# Changing a nanobody against ClpS

The target is the ATP-dependent Clp protease adapter protein ClpS from Gammaproteobacteria.

Target sequence: MSDRKPSQDSDADLVVESARPKTKRPPQFKVVMHNDDYTPMEFVVEVLQGVFGMPRDKAVQVMLTVHTRGKAVAGTYTAQIAETKTAMANDHARAHQHPLLCTMEQA

Starting nanobody, numbered sequentially: QVQLQESGGGSVQAGGSLRLSCVASGSSKPMFLMDWYRQAPGKQRELVAGIFKSLSTNYGDFVKGRFTISRDNAKNTVYLQMDSLKPEDTAVYYCAAIELPSKDSFDMYWGHGTQVTVSS

Predicted complex (target, then binder):
Amino acid sequence: MSDRKPSQDSDADLVVESARPKTKRPPQFKVVMHNDDYTPMEFVVEVLQGVFGMPRDKAVQVMLTVHTRGKAVAGTYTAQIAETKTAMANDHARAHQHPLLCTMEQA
Amino acid sequence: QVQLQESGGGSVQAGGSLRLSCVASGSSKPMFLMDWYRQAPGKQRELVAGIFKSLSTNYGDFVKGRFTISRDNAKNTVYLQMDSLKPEDTAVYYCAAIELPSKDSFDMYWGHGTQVTVSS
């Protein structure tokens, strides 16, 4: 049986400090929702609530922005989260036979 | 049955300021969304600014920080503070509002417009 346990005091000095993030934040990406003539308004609200975590009143605001302005930002995240949110929204829309499209762009 | 009435338009010199107001009547509840649009002769109507009941705002790209939208929910009134006015801001300014969107529809109401003229 190995009784070799790593020493904890060397971890405080070294490797963790060299991996410490800088004061700058990672690049942010907008997830942009686009208007179409076919996706029901209530479905859009449900995606904004379920995928993007909005309370209903905010989801209705964003949905109206999409409808009246052509597009809206559904959220801003790091690249990996933005990719996941974009995919979740698009996959959910296709599963329900709707053309709703989200894309992402660097903020 | 919502009715919108704009006021505060007029003539100013370039660099001047104006404050537009729009009162919504015929509803006991604050409008969900209130917008300002403008239309210059020979041009399409364009969004200037919008403000939700929540006070969340958006602006047309041409505004570039020169205009500020605000509202008073108790008075069902929206305001547009216009600073650093340029001759290209000359247009009829229209108030528009959405009272309450339903599940799959909404009605947009429009005011009569108020003229803004900016002289060189």
């Amino acid at each position: 049986m190995s009784d070799r346990k790593p020493s904890q005091d060397s971890d405080a000095d070294l490797v963790v400090e060299s991996a410490r993030p800088k004061t700058k934040r990672p690049p942010q990406f907008k997830v942009v929702m686009h208007n179409d003539d076919y996706t029901p308004m209530e479905f859009v609200v449900e995606v904004l609530q379920g995928v993007f975590g909005m309370p209903r009143d905010k989801a209705v605001q964003v949905m109206l922005t999409v409808h009246t302005r052509g597009k809206a930002v559904a959220g801003t995240y790091t690249a990996q989260i933005a990719e996941t949110k974009t995919a979740m929204a698009n996959d959910h829309a296709r599963a329900h036979q709707h053309p709703l499209l989200c894309t992402m762009e660097q903020a | 049955q919502v009715q919108l009435q704009e006021s505060g338009g007029g003539s100013v010199q370039a660099g001047g300021s104006l404050r537009l107001s729009c009162v919504a009547s015929g509803s006991s509840k604050p409008m969900f969304l209130m917008d300002w649009y403008r239309q210059a002769p020979g041009k399409q109507r364009e969004l200037v600014a919008g403000i939700f009941k929540s006070l969340s705002t958006n602006y047309g790209d041409f505004v570039k920080g020169r205009f500020t939208i605000s509202r008073d929910n108790a008075k069902n009134t929206v305001y547009l503070q216009m600073d650093s006015l340029k001759p290209e801001d000359t247009a009829v300014y229209y108030c528009a509002a959405i009272e309450l969107p339903s599940k799959d529809s909404f009605d947009m109401y429009w005011g009569h417009g108020t003229q803004v003229t900016v002289s060189s």

Every structure and binding outcome here is computed, not measured.

## Round 1: Leu33Pro, Ser56Tyr, Ile98Leu

The nanobody's Leu33 (CDR1) and Ser56 (CDR2) graze target Arg69 and Gln61, respectively, while Ile98 (CDR3) rests on target Leu64. Changing all three gives a poorer predicted binder than the starting design, which remains the baseline. No reliable pose emerges, though proline may distort the backbone.

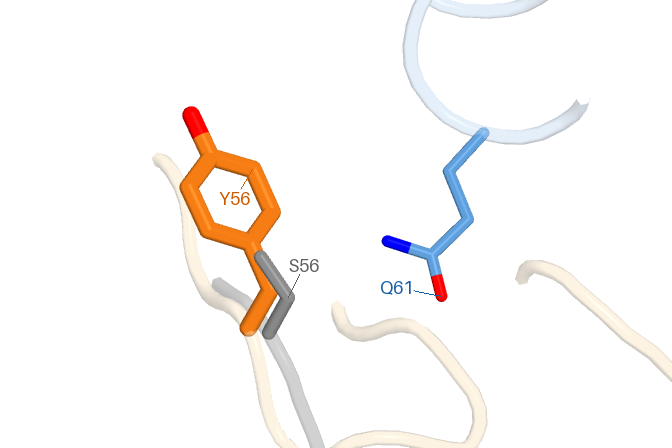
Ser56Tyr overlaid on the baseline pose near Gln61, with the old side chain gray, the new orange and target residues blue. Each close-up shows one of several predicted models, with close polar atoms joined by dashes; the text follows the consensus of the predictions, so the two can differ.

## Round 2: Leu33Asp, Asp104Lys

Leu33 skims target Arg69, and Asp104 in CDR3 hydrogen-bonds to the backbone of target Glu42. Predicted affinity is lower. Both new charges look complementary to their target neighbors, but without a trustworthy pose the result goes unexplained.

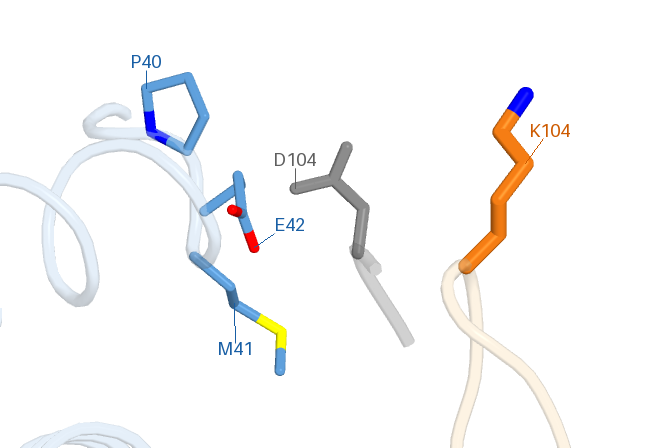
Asp104Lys overlaid on the baseline pose near target Pro40, Met41 and Glu42.

## Round 3: Phe52Asp

Phe52 in CDR2 lies against target Gln61 and Leu64. The calculation disfavors aspartate here and cannot place the variant confidently. A small, charged group is probably a poor substitute for a ring covering leucine.

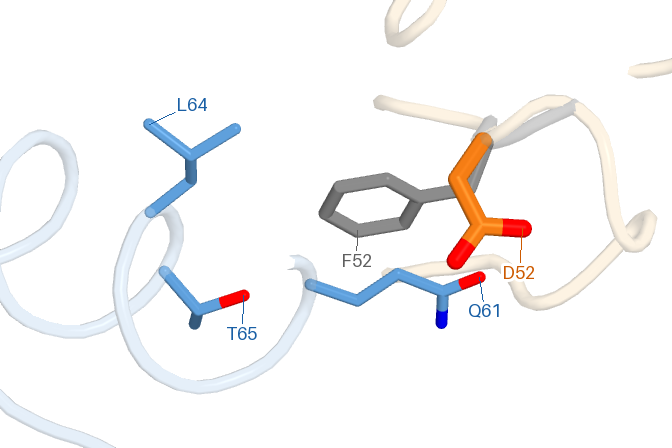
Phe52Asp overlaid on the baseline pose near target Gln61, Leu64 and Thr65.

## Round 4: Phe32Asn, Asp104Tyr

Phe32 in CDR1 covers target Val60, Gln61 and Leu64, while Asp104 bonds to the backbone of target Glu42. The variant is predicted to bind more tightly and becomes the baseline.

Asn32 only brushes Leu64, Tyr104 packs against Glu42, and the nanobody's Leu100 takes over from Ile98 on Leu64. Removing a negative charge beside a glutamate may help, but neither change is tested alone.

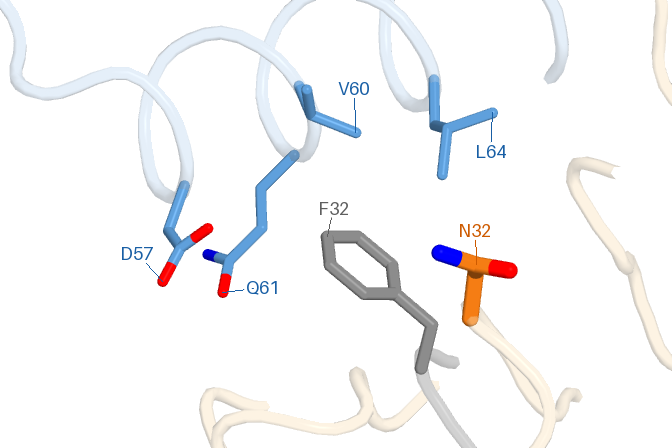
Phe32Asn near target Asp57, Val60, Gln61 and Leu64.

## Round 5: Asn58Asp

Asn58 in CDR2 hydrogen-bonds to target Arg69. The predicted effect is positive, and Asp58 joins the baseline. The hydrogen bond becomes a salt bridge, so the gain likely comes from adding a complementary charge with almost no change in shape.

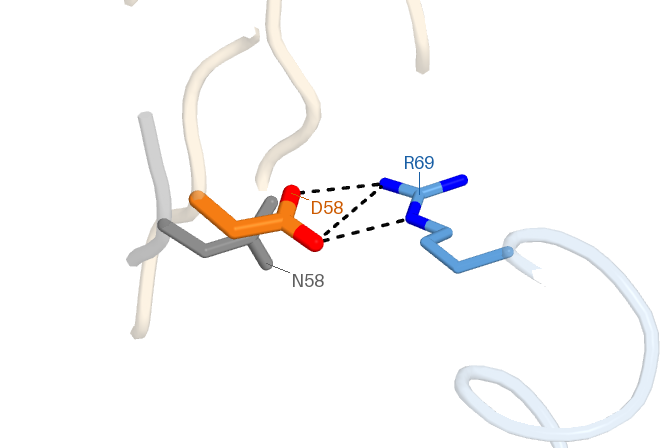
Asn58Asp beside target Arg69.

## Round 6: Leu100Met, Lys103Pro

In CDR3, Leu100 contacts target Met41 and Leu64, and Lys103 lies along target Glu42. Predicted affinity is much lower, so the baseline stands.

Met100 shifts to Val60 and Leu64 of the target, Pro103 hardly reaches target Met41 and Arg56, and the nanobody's Leu33 loses contact with Leu64. Losing a positive side chain beside Glu42 may contribute.

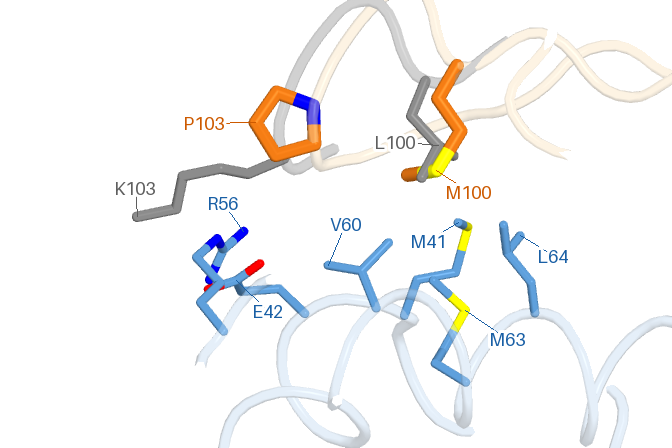
Leu100Met and Lys103Pro near target Met41, Glu42, Arg56, Val60, Met63 and Leu64.

## Round 7: Leu100Met, Lys103Pro, Phe106Tyr

The same pair returns with a change at Phe106 in CDR3, which sits on target Met41 and Leu64. This is a far poorer predicted binder than the baseline.

Tyr106 meets target Met41 and His67, and the nanobody's Met108 gains target Thr68. These contacts apparently cannot compensate as Pro103 again leaves Glu42 and Leu33 leaves Leu64.

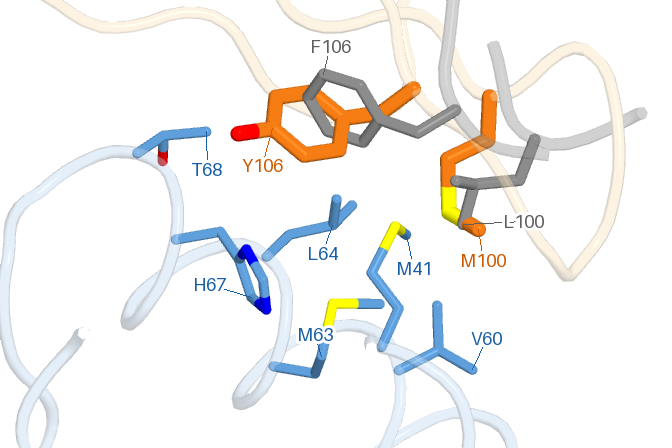
Leu100Met and Phe106Tyr near target Met41, Val60, Met63, Leu64, His67 and Thr68.

## Round 8: Asn32Arg, Asp35Tyr, Ser54Gly

Asn32 grazes target Leu64, Asp35 (CDR1) forms a salt bridge with target Arg69, and Ser54 (CDR2) hydrogen-bonds to target Gln61. The combination is strongly disfavored by the calculation. Its pose is uncertain, but removing both a charge pair and a bonding hydroxyl is a plausible cause.

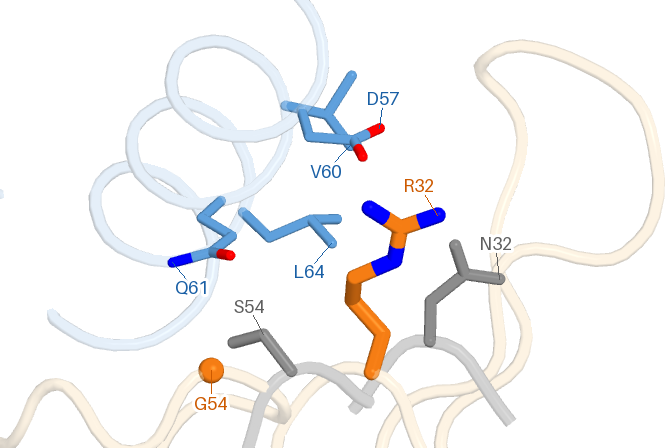
Asn32Arg and Ser54Gly near target Asp57, Val60, Gln61 and Leu64.

## Round 9: Gly50Asp, Leu100Phe, Tyr104Phe

Gly50 in CDR2 just reaches target Arg69, Leu100 contacts target Met41 and Leu64, and Tyr104 leans on target Glu42. The variant is predicted to bind much more weakly and has no dependable pose. Larger residues at 50 or 100 might crowd the interface.

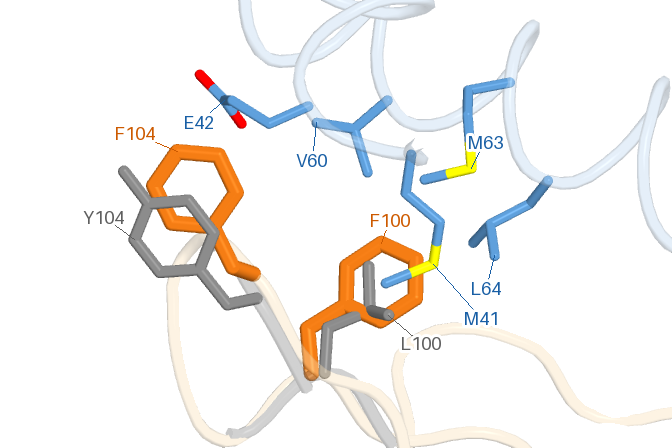
Leu100Phe and Tyr104Phe overlaid on the baseline pose near target Met41, Glu42, Val60, Met63 and Leu64.

## Round 10: Lys103Pro, Phe106Tyr

Lys103 lies along target Glu42, and Phe106 covers target Met41 and Leu64. The predicted effect is negative.

Tyr106 hydrogen-bonds to target His67, but Pro103 only skims target Glu42 and Arg56. Leu33 loses Leu64 and Leu100 loses Met41, so lost packing may outweigh the new bond.

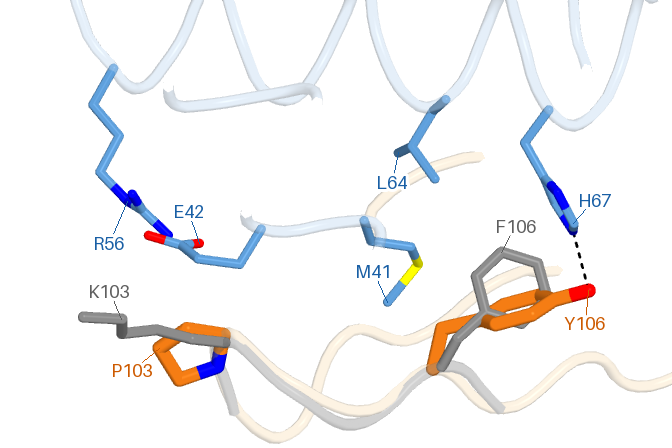
Phe106Tyr and Lys103Pro near target Met41, Glu42, Arg56, Leu64 and His67.

## Round 11: Ile98Phe, Phe106Tyr

In this baseline Ile98 touches target Thr68, while Phe106 rests on target Met41 and Leu64. The pair makes a poorer predicted binder.

Phe98 keeps Thr68. Tyr106 keeps Met41 and bonds to target His67 but leaves Leu64, and Leu100 loses Met41. Again, the added hydrogen bond seems insufficient to offset weaker hydrophobic packing.

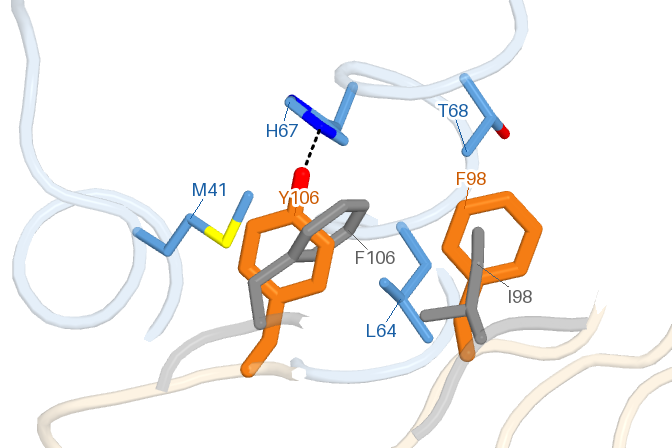
Phe106Tyr and Ile98Phe near target Met41, Leu64, His67 and Thr68.

## Round 12: Asp58Leu, Tyr104Phe, Ser105Thr

Asp58 pairs with target Arg69, Tyr104 contacts target Glu42, and Ser105 in CDR3 brushes target Met41. Predicted affinity is far lower, with no credible pose. Leucine cannot make the salt bridge gained in round 5, which makes it a likely contributor.

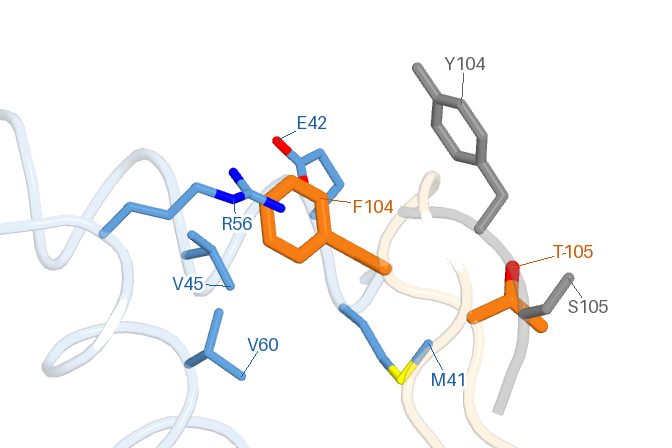
Tyr104Phe and Ser105Thr overlaid on the baseline pose near target Met41, Glu42, Val45, Arg56 and Val60.

## Round 13: Phe52Asp, Lys103Pro

Phe52 covers target Gln61 and Leu64, and Lys103 meets target Glu42. The predicted effect is strongly negative. The complex cannot be modelled with confidence, as in round 3, again suggesting that aspartate cannot replace this ring.

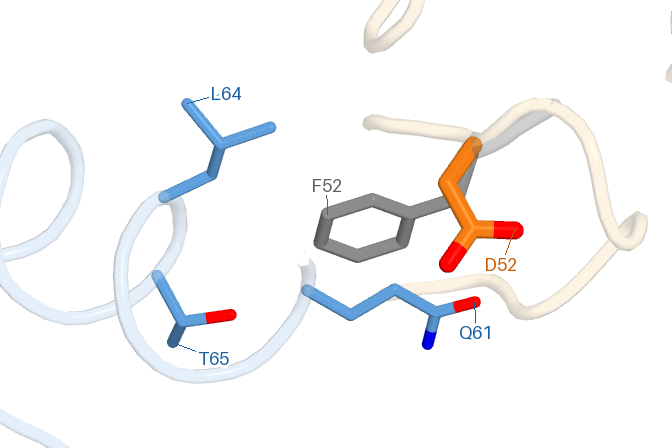
Phe52Asp overlaid on the baseline pose near target Gln61, Leu64 and Thr65.

## Round 14: Lys103Pro

Here only Lys103, the neighbor of target Glu42, changes. The variant is predicted to bind more weakly.

Pro103 makes just glancing contact with target Glu42 and Arg56. This isolates a cost for proline, probably because it lacks lysine's reach and charge and restricts the loop.

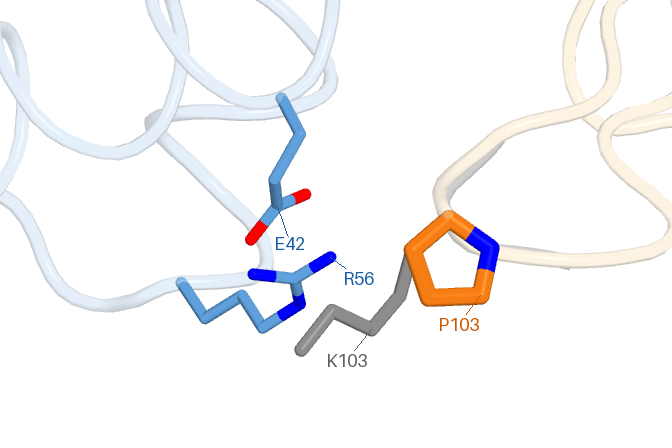
Lys103Pro near target Glu42 and Arg56.

## Round 15: Ser56Asp, Glu99Asp

Ser56 grazes target Gln61, and Glu99 in CDR3 has no lasting target contact. The calculation favors the pair, which is carried forward.

Asp56 hydrogen-bonds to Gln61, whose amide suits a carboxylate partner, while Asp99 still makes no steady contact. The new bond is the likelier explanation, although the changes are not separated.

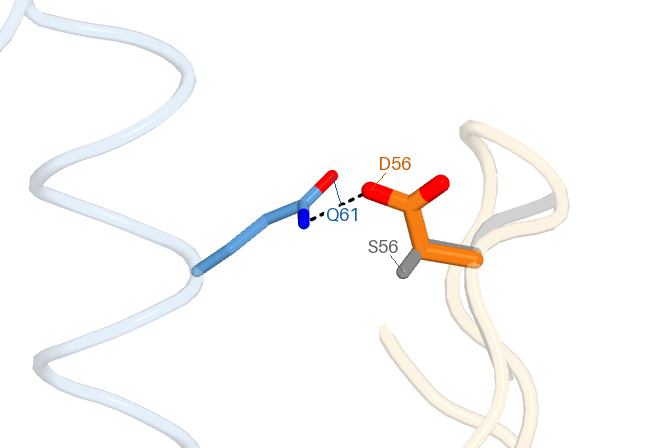
Ser56Asp beside target Gln61.

## Round 16: Asn32Ile, Leu100Met, Met108Glu

Asn32 skims target Leu64, Leu100 contacts target Met41 and Leu64, and Met108 in CDR3 has no stable partner. The result is a better predicted binder and the new baseline.

Ile32 packs against Leu64, and Met100 spans target Val60, Met63 and Leu64. Glu108 stays uninvolved, and Phe106 gives up Leu64. Fuller coverage of this hydrophobic patch may explain the gain. Met100 also appears in the heavy losses of rounds 6 and 7, so its value may depend on its neighbors.

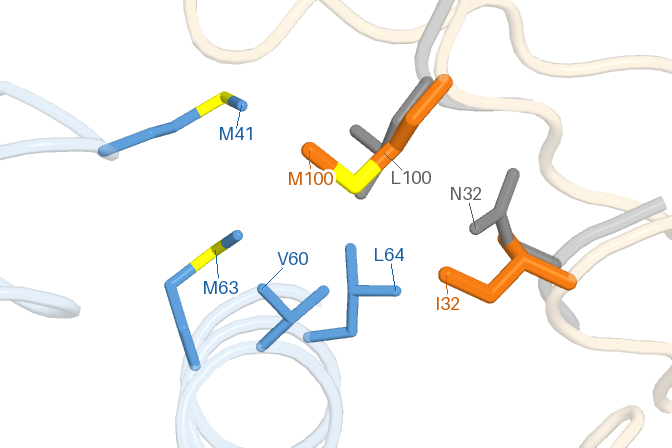
Leu100Met and Asn32Ile near target Met41, Val60, Met63 and Leu64.

## Round 17: Ile32Ser, Ser54Thr

Ile32 rests on target Leu64, and Ser54 bonds to target Gln61. Predicted affinity is lower.

Thr54 keeps the bond and adds packing, and Leu33 gains Leu64, but Ser32 scarcely touches that leucine. Lost nonpolar contact at 32 may be responsible, though round 4 shows that a polar residue there can accompany a gain.

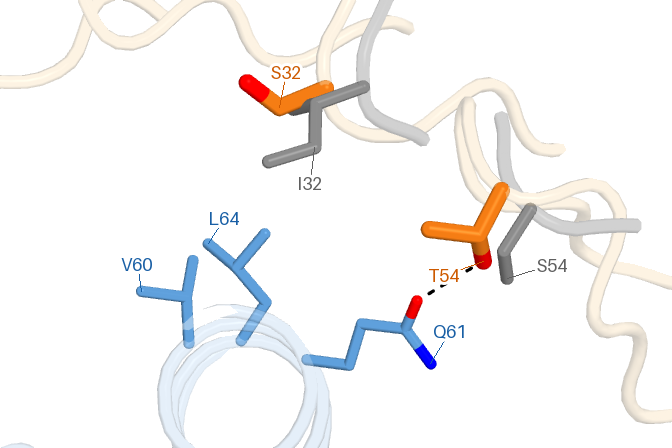
Ser54Thr and Ile32Ser near target Val60, Gln61 and Leu64.

## Round 18: Ser105Val, Phe106Asn

Ser105 brushes target Met41, while Phe106 now lies on target Met41 and His67. These changes are disfavored by the calculation.

Val105 has no steady contact, and Asn106 retains only Met41. A short amide probably cannot bridge the two target residues as the ring does.

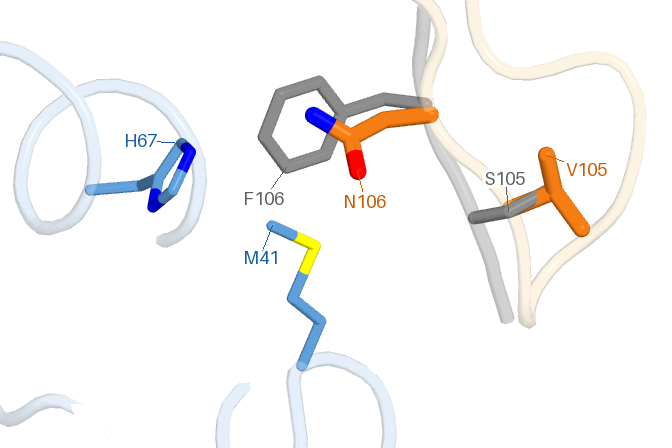
Phe106Asn and Ser105Val near target Met41 and His67.

## Round 19: Gly50Lys, Phe52Leu, Ser54His

In CDR2, Gly50 is close to target Arg69, Phe52 covers target Gln61 and Leu64, and Ser54 bonds to Gln61. The variant is a much poorer predicted binder, with no reliable pose. Lysine could repel Arg69, and the other changes could disturb the fit around Gln61.

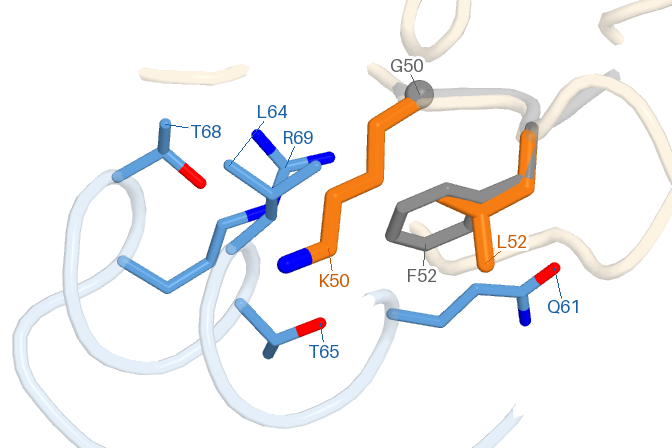
Phe52Leu and Gly50Lys overlaid on the baseline pose near target Gln61, Leu64, Thr65, Thr68 and Arg69.

## The resulting design and what ClpS prefers

The best design, from round 16, carries Phe32Ile, Ser56Asp, Asn58Asp, Glu99Asp, Leu100Met, Asp104Tyr and Met108Glu. It has a confidently modelled interface and is predicted to bind much more tightly than the start.

Its sequence: QVQLQESGGGSVQAGGSLRLSCVASGSSKPMILMDWYRQAPGKQRELVAGIFKSLDTDYGDFVKGRFTISRDNAKNTVYLQMDSLKPEDTAVYYCAAIDMPSKYSFDEYWGHGTQVTVSS

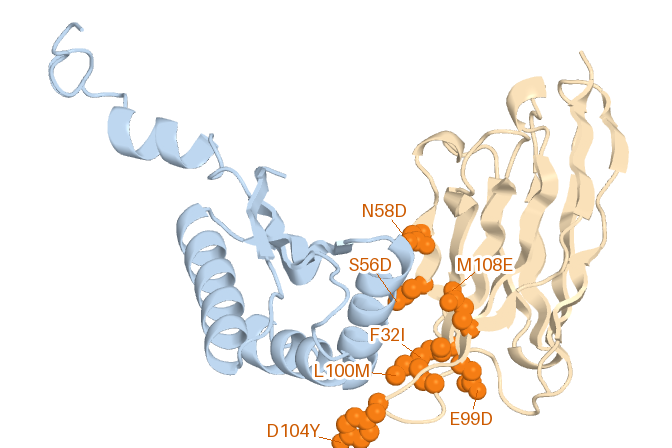
The final complex, with ClpS pale blue, the nanobody pale orange and changed side chains as orange spheres.

The predictions favor hydrophobic side chains around target Leu64, supplied by the nanobody's Ile32, Phe52, Ile98 and Met100, with Phe106 covering target Met41 and His67. Target Arg69 suits acidic partners, Asp35 and Asp58, with packing from framework Leu47. Target Gln61 takes hydrogen bonds from the small, polar Ser54 and Asp56, and target Glu42 suits the long Lys103 and aromatic Tyr104.

The clearest changes to avoid are aspartate at 52 and proline at 103, each disfavored alone. On weaker evidence from combined changes, the predictions also favor keeping both salt bridges to Arg69, glycine at 50 and phenylalanine at 106, even though tyrosine there can add a hydrogen bond.